An aspartate in a surface loop marked this site on putative paraquat-inducible protein A from Sphingomonadaceae, offering a negative charge beside a patch of aromatic side chains. The binder was a nanobody. All structures and binding effects here were computed rather than measured, and may be mistaken.

Target sequence, possibly a single domain: MSFPNETLDAAHRHSANHKAELERSEVCGCFFCEKAFAVKDIAEWVDDESGTALCPRCGVDAVIGSASGFPVADAKFIGAMRERWFN

Starting nanobody: QVQLQESGGGLVQAGGSLRLSCTASGRTLSNLAMGWFRQAPGKDREFVAAINWRGTITDNAGSVKGRFTISRDNAKNTVYLQMNSLKPEDTAVYYCAAVRFVYRRRPEYAYYWGQGTQVTVSS

Numbering runs sequentially along each chain, without an antibody scheme. Every edit was to the nanobody, and each mutant was compared with the baseline, the best design up to then.

## Mutant 1

Ser30Arg changed a CDR1 residue without steady contacts, while Arg100Val removed CDR3's salt bridge to that aspartate, the target's Asp61. The pair was predicted to diminish binding. No reliable pose emerged, but valine could not have supplied arginine's charge.

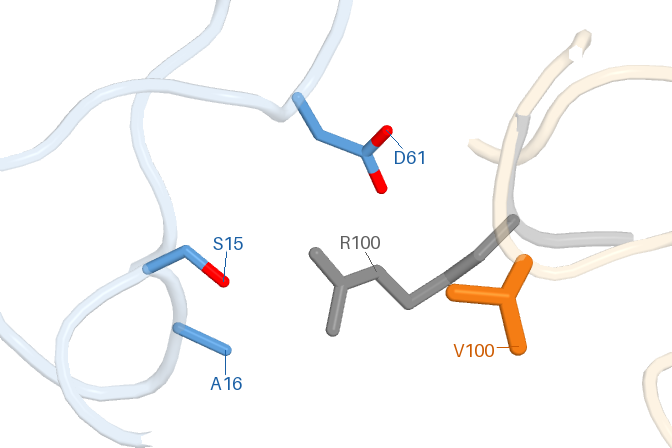
Arg100Val overlaid on the earlier pose near target Ala16 and Asp61, with the old side chain gray, the new orange and target residues blue. Each close-up shows one of several predicted models, with close polar atoms joined by dashes; the text counts only contacts that most of the models share.

## Mutant 2

Arg54Ser in CDR2 and Arg100Trp replaced the arginines paired with target Glu44 and Asp61, respectively. Predicted affinity decreased. The pose was uncertain; removing positive charges opposite these carboxylates was a plausible cause.

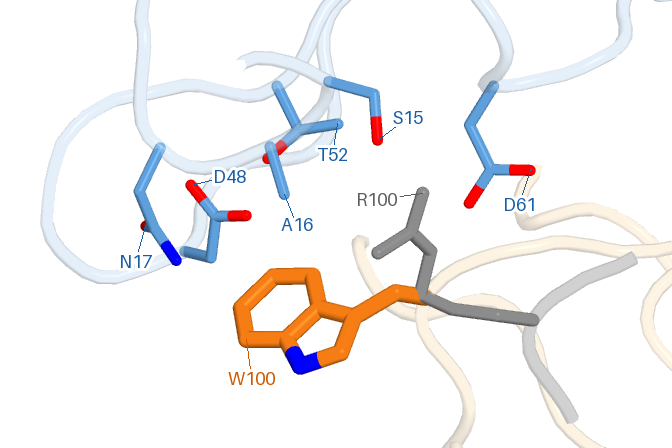
Arg100Trp near target Ala16, Asp48 and Asp61.

## Mutant 3

In CDR3, Tyr103Ser removed a ring lying against target His12 and Trp85, and Arg106His changed a residue with no steady partner. Predicted affinity increased greatly, and this became the baseline.

Neither new residue held a contact, but the nanobody's Val102 now reached target His12, Arg100 reached Ala16, and Leu32 reached Val46. Losing the bulky ring may have let CDR3 settle, although the edits were not separated.

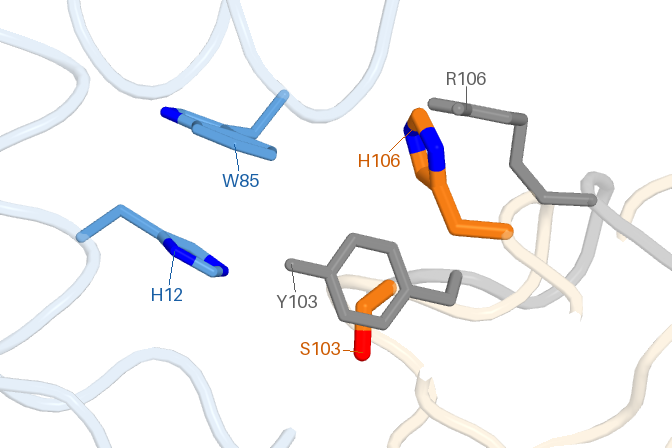
Tyr103Ser and Arg106His with target His12 and Trp85.

## Mutant 4

Ser30Thr altered a residue grazing target Trp45, Val46 and Asp47. Arg104Trp replaced a CDR3 arginine that hydrogen-bonded to target Trp85's backbone and rested on Phe86. The mutant was predicted to bind much more weakly. Both new residues lacked steady contacts, and the nanobody shifted, losing its salt bridge to target Glu44. Arg104 may have helped fix the orientation.

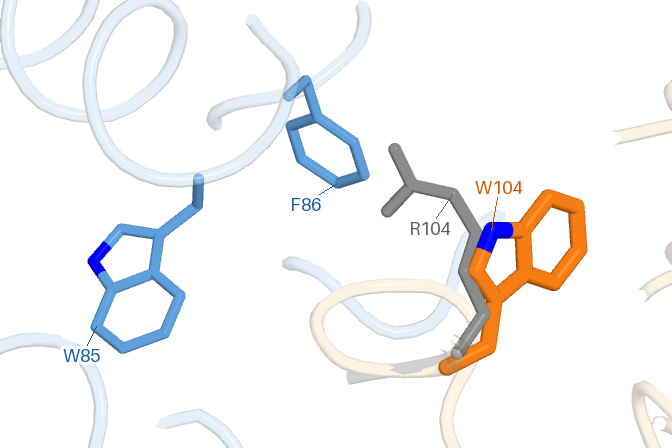
Arg104Trp beside target Trp85 and Phe86.

## Mutant 5

Ser30Phe enlarged the same lightly engaged serine, and Leu32Pro replaced a CDR1 contact with target Val46. Predicted affinity was lower. Phe30 only brushed the surface, Pro32 made no steady contact, and the nanobody's Asn31 lost its hydrogen bond to target Trp45's backbone. Proline's restricted geometry may have distorted CDR1.

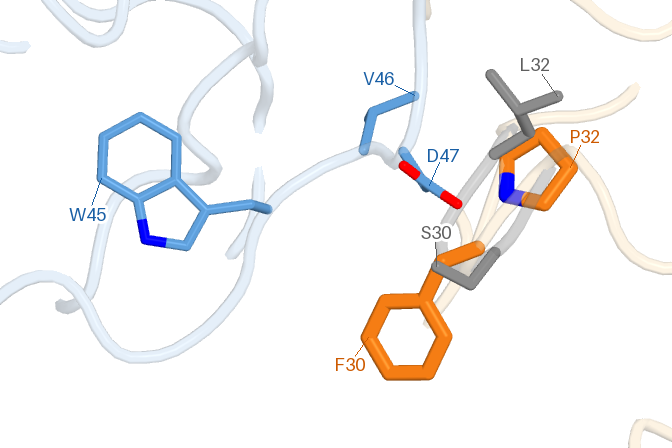
Ser30Phe and Leu32Pro near target Trp45, Val46 and Asp47.

## Mutant 6

Leu32Met lengthened the side chain on target Val46. Val102Tyr replaced a valine nestled among target His12, Phe31 and Phe86, its backbone bonded to Asp61. The combination was predicted to be severely damaging. No dependable pose resulted; tyrosine may have been too large for that space.

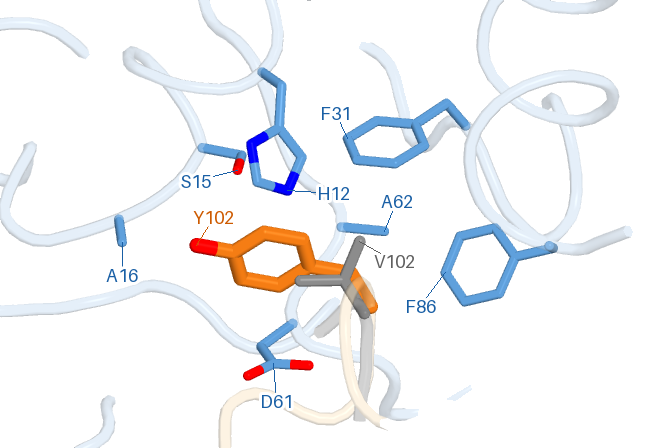
Val102Tyr among target His12, Phe31, Asp61 and Phe86.

## Mutant 7

Arg104Phe changed the partner of target Trp85 and Phe86, while Glu108Asp shortened a CDR3 residue without steady contacts. Predicted affinity decreased sharply. The complex could not be placed reliably, but phenylalanine, however suitable an aromatic neighbor might seem, could not donate arginine's hydrogen bond.

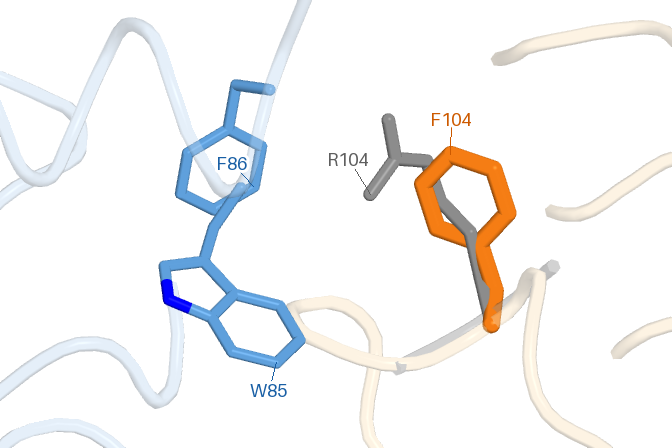
Arg104Phe beside target Trp85 and Phe86.

## Mutant 8

In CDR1, Arg27Lys changed an unengaged residue, and Leu29Phe replaced a leucine lying against target Asp48. The pair was predicted to diminish binding greatly. Lys27 merely grazed target Asp47, Phe29 found no steady partner, and the nanobody's Asn31 and Leu32 lost their packing. A large nonpolar ring perhaps fitted this acidic stretch poorly.

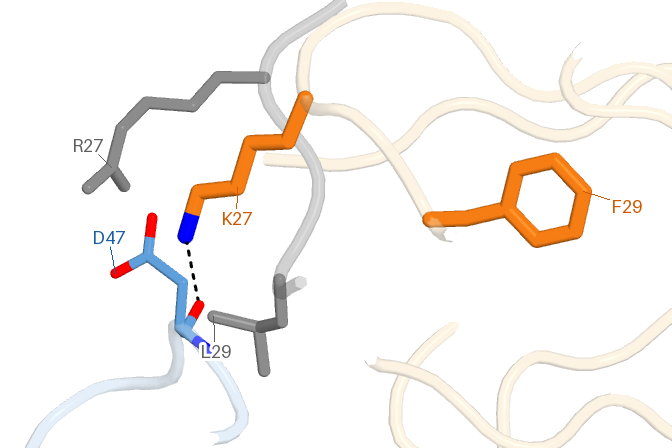
Leu29Phe and Arg27Lys near target Asp47, with the old binder overlaid on the new pose.

## Mutant 9

Ser30Val and Arg104Leu put aliphatic side chains where serine had skimmed target Trp45 to Asp47 and arginine had engaged Trp85 and Phe86. The mutant was predicted to bind more weakly. Neither replacement kept a steady contact, again suggesting that hydrophobicity could not substitute for Arg104's reach and hydrogen bonding.

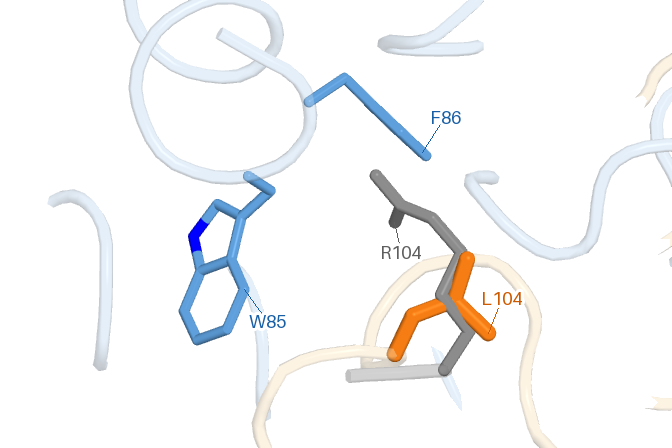
Arg104Leu beside target Trp85 and Phe86.

## Mutant 10

Ser103Tyr restored the original ring at a now unengaged position, and Tyr111Asp replaced a CDR3 hydrogen-bond partner of target Asp48. Predicted affinity was far lower. The pose was unresolved, so renewed crowding at 103 and repulsion between the aspartates both remained possible.

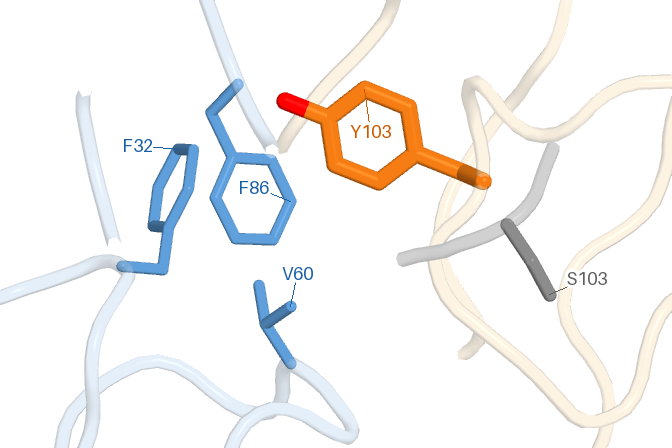
Ser103Tyr overlaid on the earlier pose near target Phe32, Val60 and Phe86.

## Mutant 11

Arg100Phe replaced the arginine engaging target Ser15, Ala16 and Asp61, and Arg104Asp reversed the charge beside target Trp85 and Phe86. Together they were predicted to be highly damaging. No trustworthy pose was found; neither side chain could have reproduced arginine's hydrogen bonds.

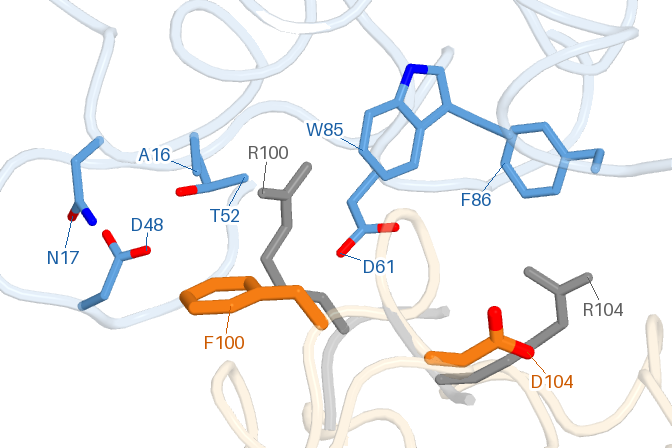
Arg100Phe and Arg104Asp with target Ala16, Asp61, Trp85 and Phe86.

## Mutant 12

Ser30Leu enlarged the serine beside target Trp45 to Asp47, and Arg100Met neutralized the partner of target Ser15 and Asp61. Predicted affinity decreased steeply. The pose remained uncertain, but methionine's failure to compensate suggested that a long, flexible chain without charge was insufficient at 100.

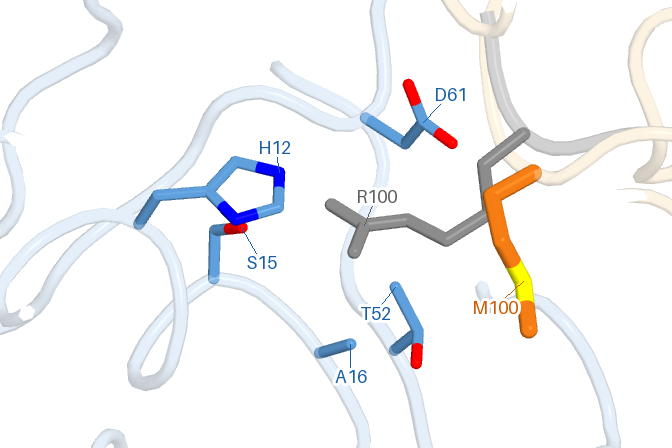
Arg100Met overlaid on the earlier pose near target Ser15, Ala16 and Asp61.

## Mutant 13

Phe101Leu shrank a CDR3 residue touching target Val60 and Phe86, and Tyr111Thr shortened the hydrogen-bond donor to target Asp48. The mutant was predicted to bind far more weakly. Leu101 retained Val60 and its backbone bond to Asp61 but lost Phe86, while Thr111 held no steady contact. Both were probably too short.

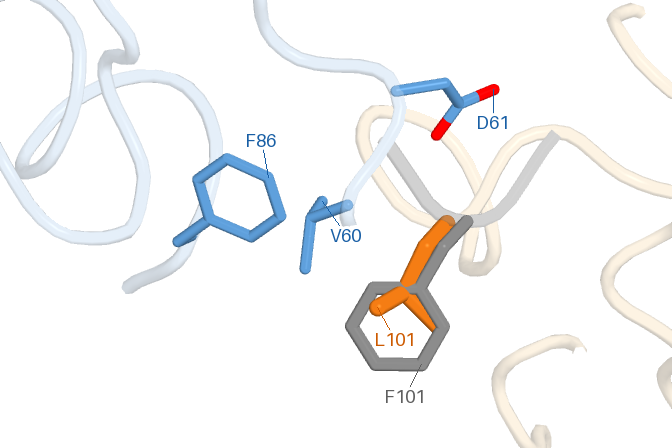
Phe101Leu with target Val60, Asp61 and Phe86.

## Mutant 14

Val102Ile added a carbon among target His12, Phe31 and Phe86, while Tyr111Asn replaced the partner of target Asp48. Predicted affinity was much lower. Without a reliable pose, crowding at 102 could not be distinguished from lost reach at 111.

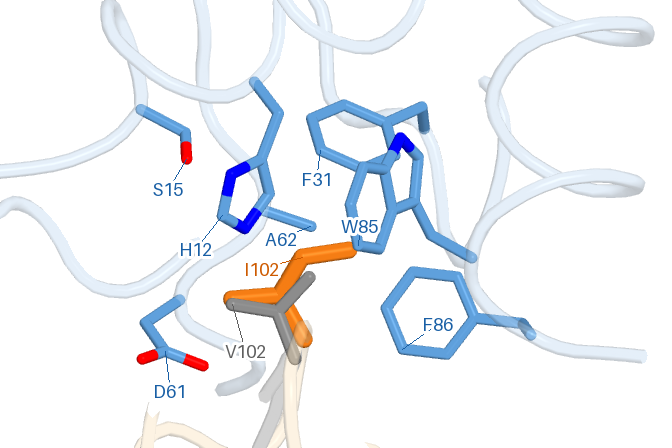
Val102Ile among target His12, Phe31, Asp61 and Phe86.

## Mutant 15

Leu29His and Val102Ser introduced polar groups where leucine had touched target Asp48 and valine had sat among His12, Phe31 and Phe86, beside Asp61. They were predicted to boost binding greatly, and the mutant became the baseline.

His29 kept the Asp48 contact and hydrogen-bonded to target Asp47's backbone. Ser102 retained packing on Phe31 and Phe86 while adding hydrogen bonds to Asp61 and, through its backbone, His12. The nanobody's His106 reached target Trp85, although Arg100 lost its salt bridge. Both edits probably satisfied polar groups that nonpolar side chains could not, but their shares were unknown.

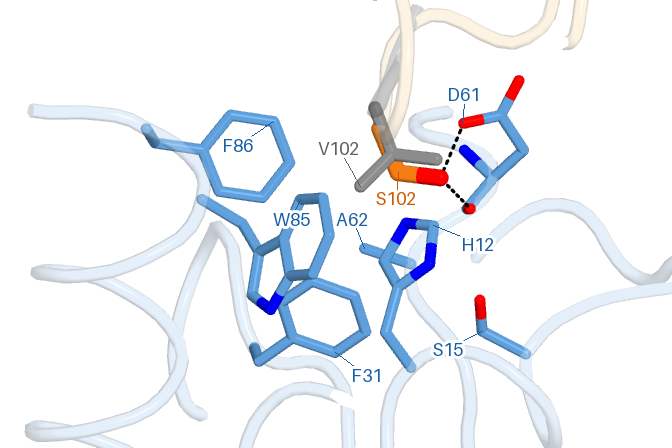
Val102Ser among target His12, Phe31, Asp61 and Phe86.

## Mutant 16

Asn31Glu changed a CDR1 residue bonded to target Trp45's backbone and touching Leu54. Arg54Lys replaced the arginine paired with target Glu44 and resting on Gly59. Predicted affinity decreased markedly. Lys54 preserved the salt bridge but lost Gly59; Glu31 moved to target Val46 and Asp47, and the nanobody's Ser30, Ser102 and Tyr111 lost hydrogen bonds. Added negative charge may have unsettled the fit against this acidic loop.

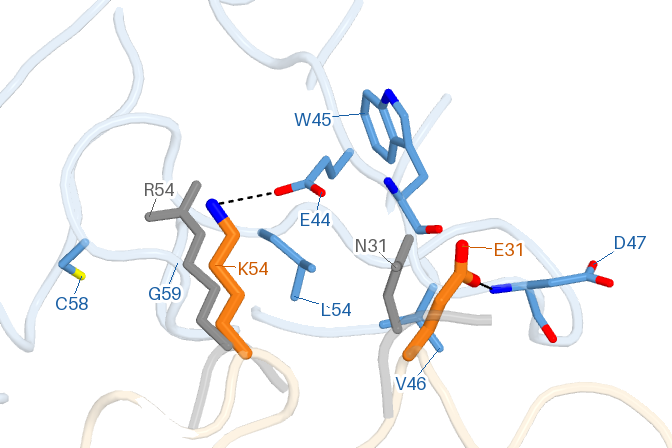
Asn31Glu and Arg54Lys near target Glu44, Trp45, Asp47 and Gly59.

## Mutant 17

Arg54Lys, at the contact with target Glu44 and Gly59, now accompanied Tyr111Thr, at the contact with Asp48. The pair was predicted to diminish binding substantially. Lysine again kept only the salt bridge, threonine again disengaged, and the nanobody's Ser102 lost hydrogen bonds. Retaining charge or a hydroxyl apparently did not compensate for altered shape.

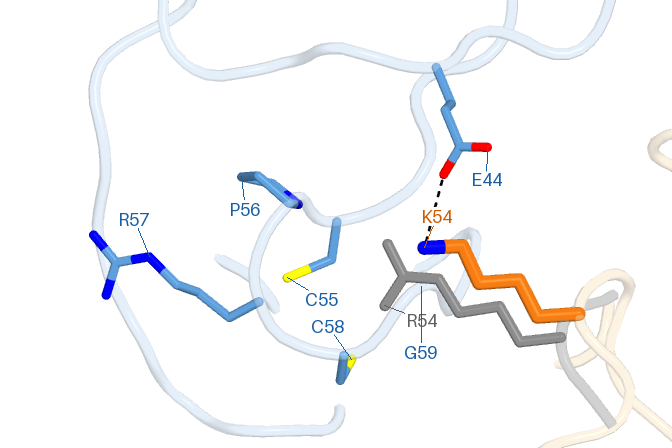
Arg54Lys near target Glu44 and Gly59.

## Mutant 18

Asn52Val changed a CDR2 residue grazing target Cys58 to Val60. Arg100Lys replaced an arginine that by now only packed against target Ala16 and Asp61. The combination was predicted to be advantageous and was kept.

Val52 only skimmed Val60, whereas Lys100 restored the Asp61 salt bridge and hydrogen bonds to target Ser15. Its smaller charged group may have fitted better beside Ser102, though neither edit was tested alone.

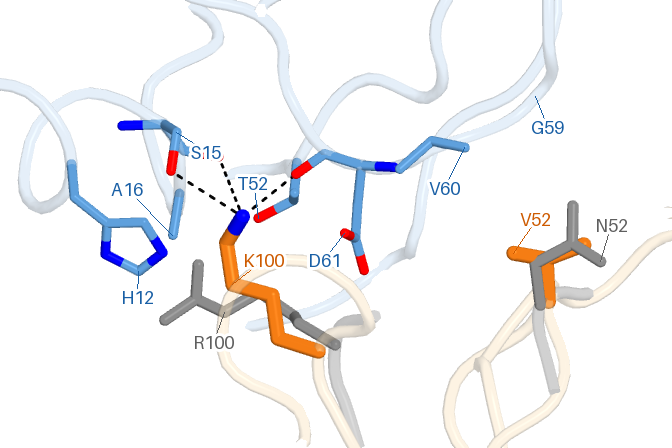
Arg100Lys and Asn52Val near target Ser15, Val60 and Asp61.

## The final design

Mutant 18 was the best overall, with predicted affinity far higher than the start's and a confidently modelled interface. It carried Leu29His, Asn52Val, Arg100Lys, Val102Ser, Tyr103Ser and Arg106His.

Final nanobody: QVQLQESGGGLVQAGGSLRLSCTASGRTHSNLAMGWFRQAPGKDREFVAAIVWRGTITDNAGSVKGRFTISRDNAKNTVYLQMNSLKPEDTAVYYCAAVKFSSRRHPEYAYYWGQGTQVTVSS

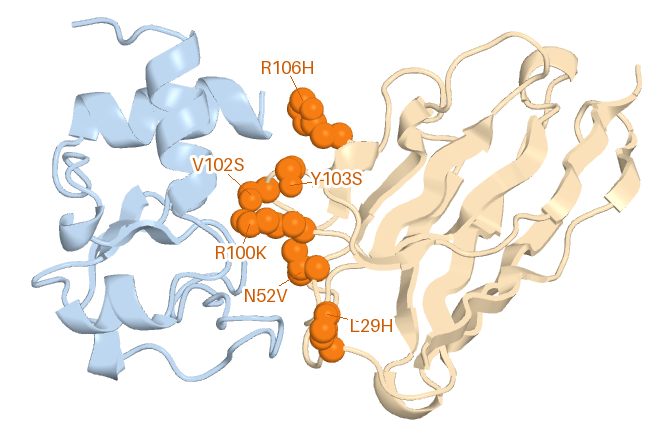
The final complex, with the target pale blue, the binder pale orange and changed side chains as orange spheres.

Although paired edits left individual contributions uncertain, the predictions favored surrounding target Asp61 with a cation at nanobody position 100, the backbone of Phe101 and a small hydroxyl-bearing residue at 102. The target's aromatic patch suited Phe101's ring and Arg104's long hydrogen-bonding side chain, with a small residue at 103.

Along the target's acidic loop, they favored arginine at 54 for Glu44, polar His29, Ser30 and Asn31 for Trp45 to Asp48, and Tyr111 reaching Asp48. The nanobody's Leu32, Trp53 and Ile57 supplied packing against target Val46, Leu54 and Phe32, respectively. The predictions discouraged neutral residues at 100, bulk at 102 or 103, replacing Arg104, shortening Tyr111, proline at 32, and negative charge facing the acidic loop.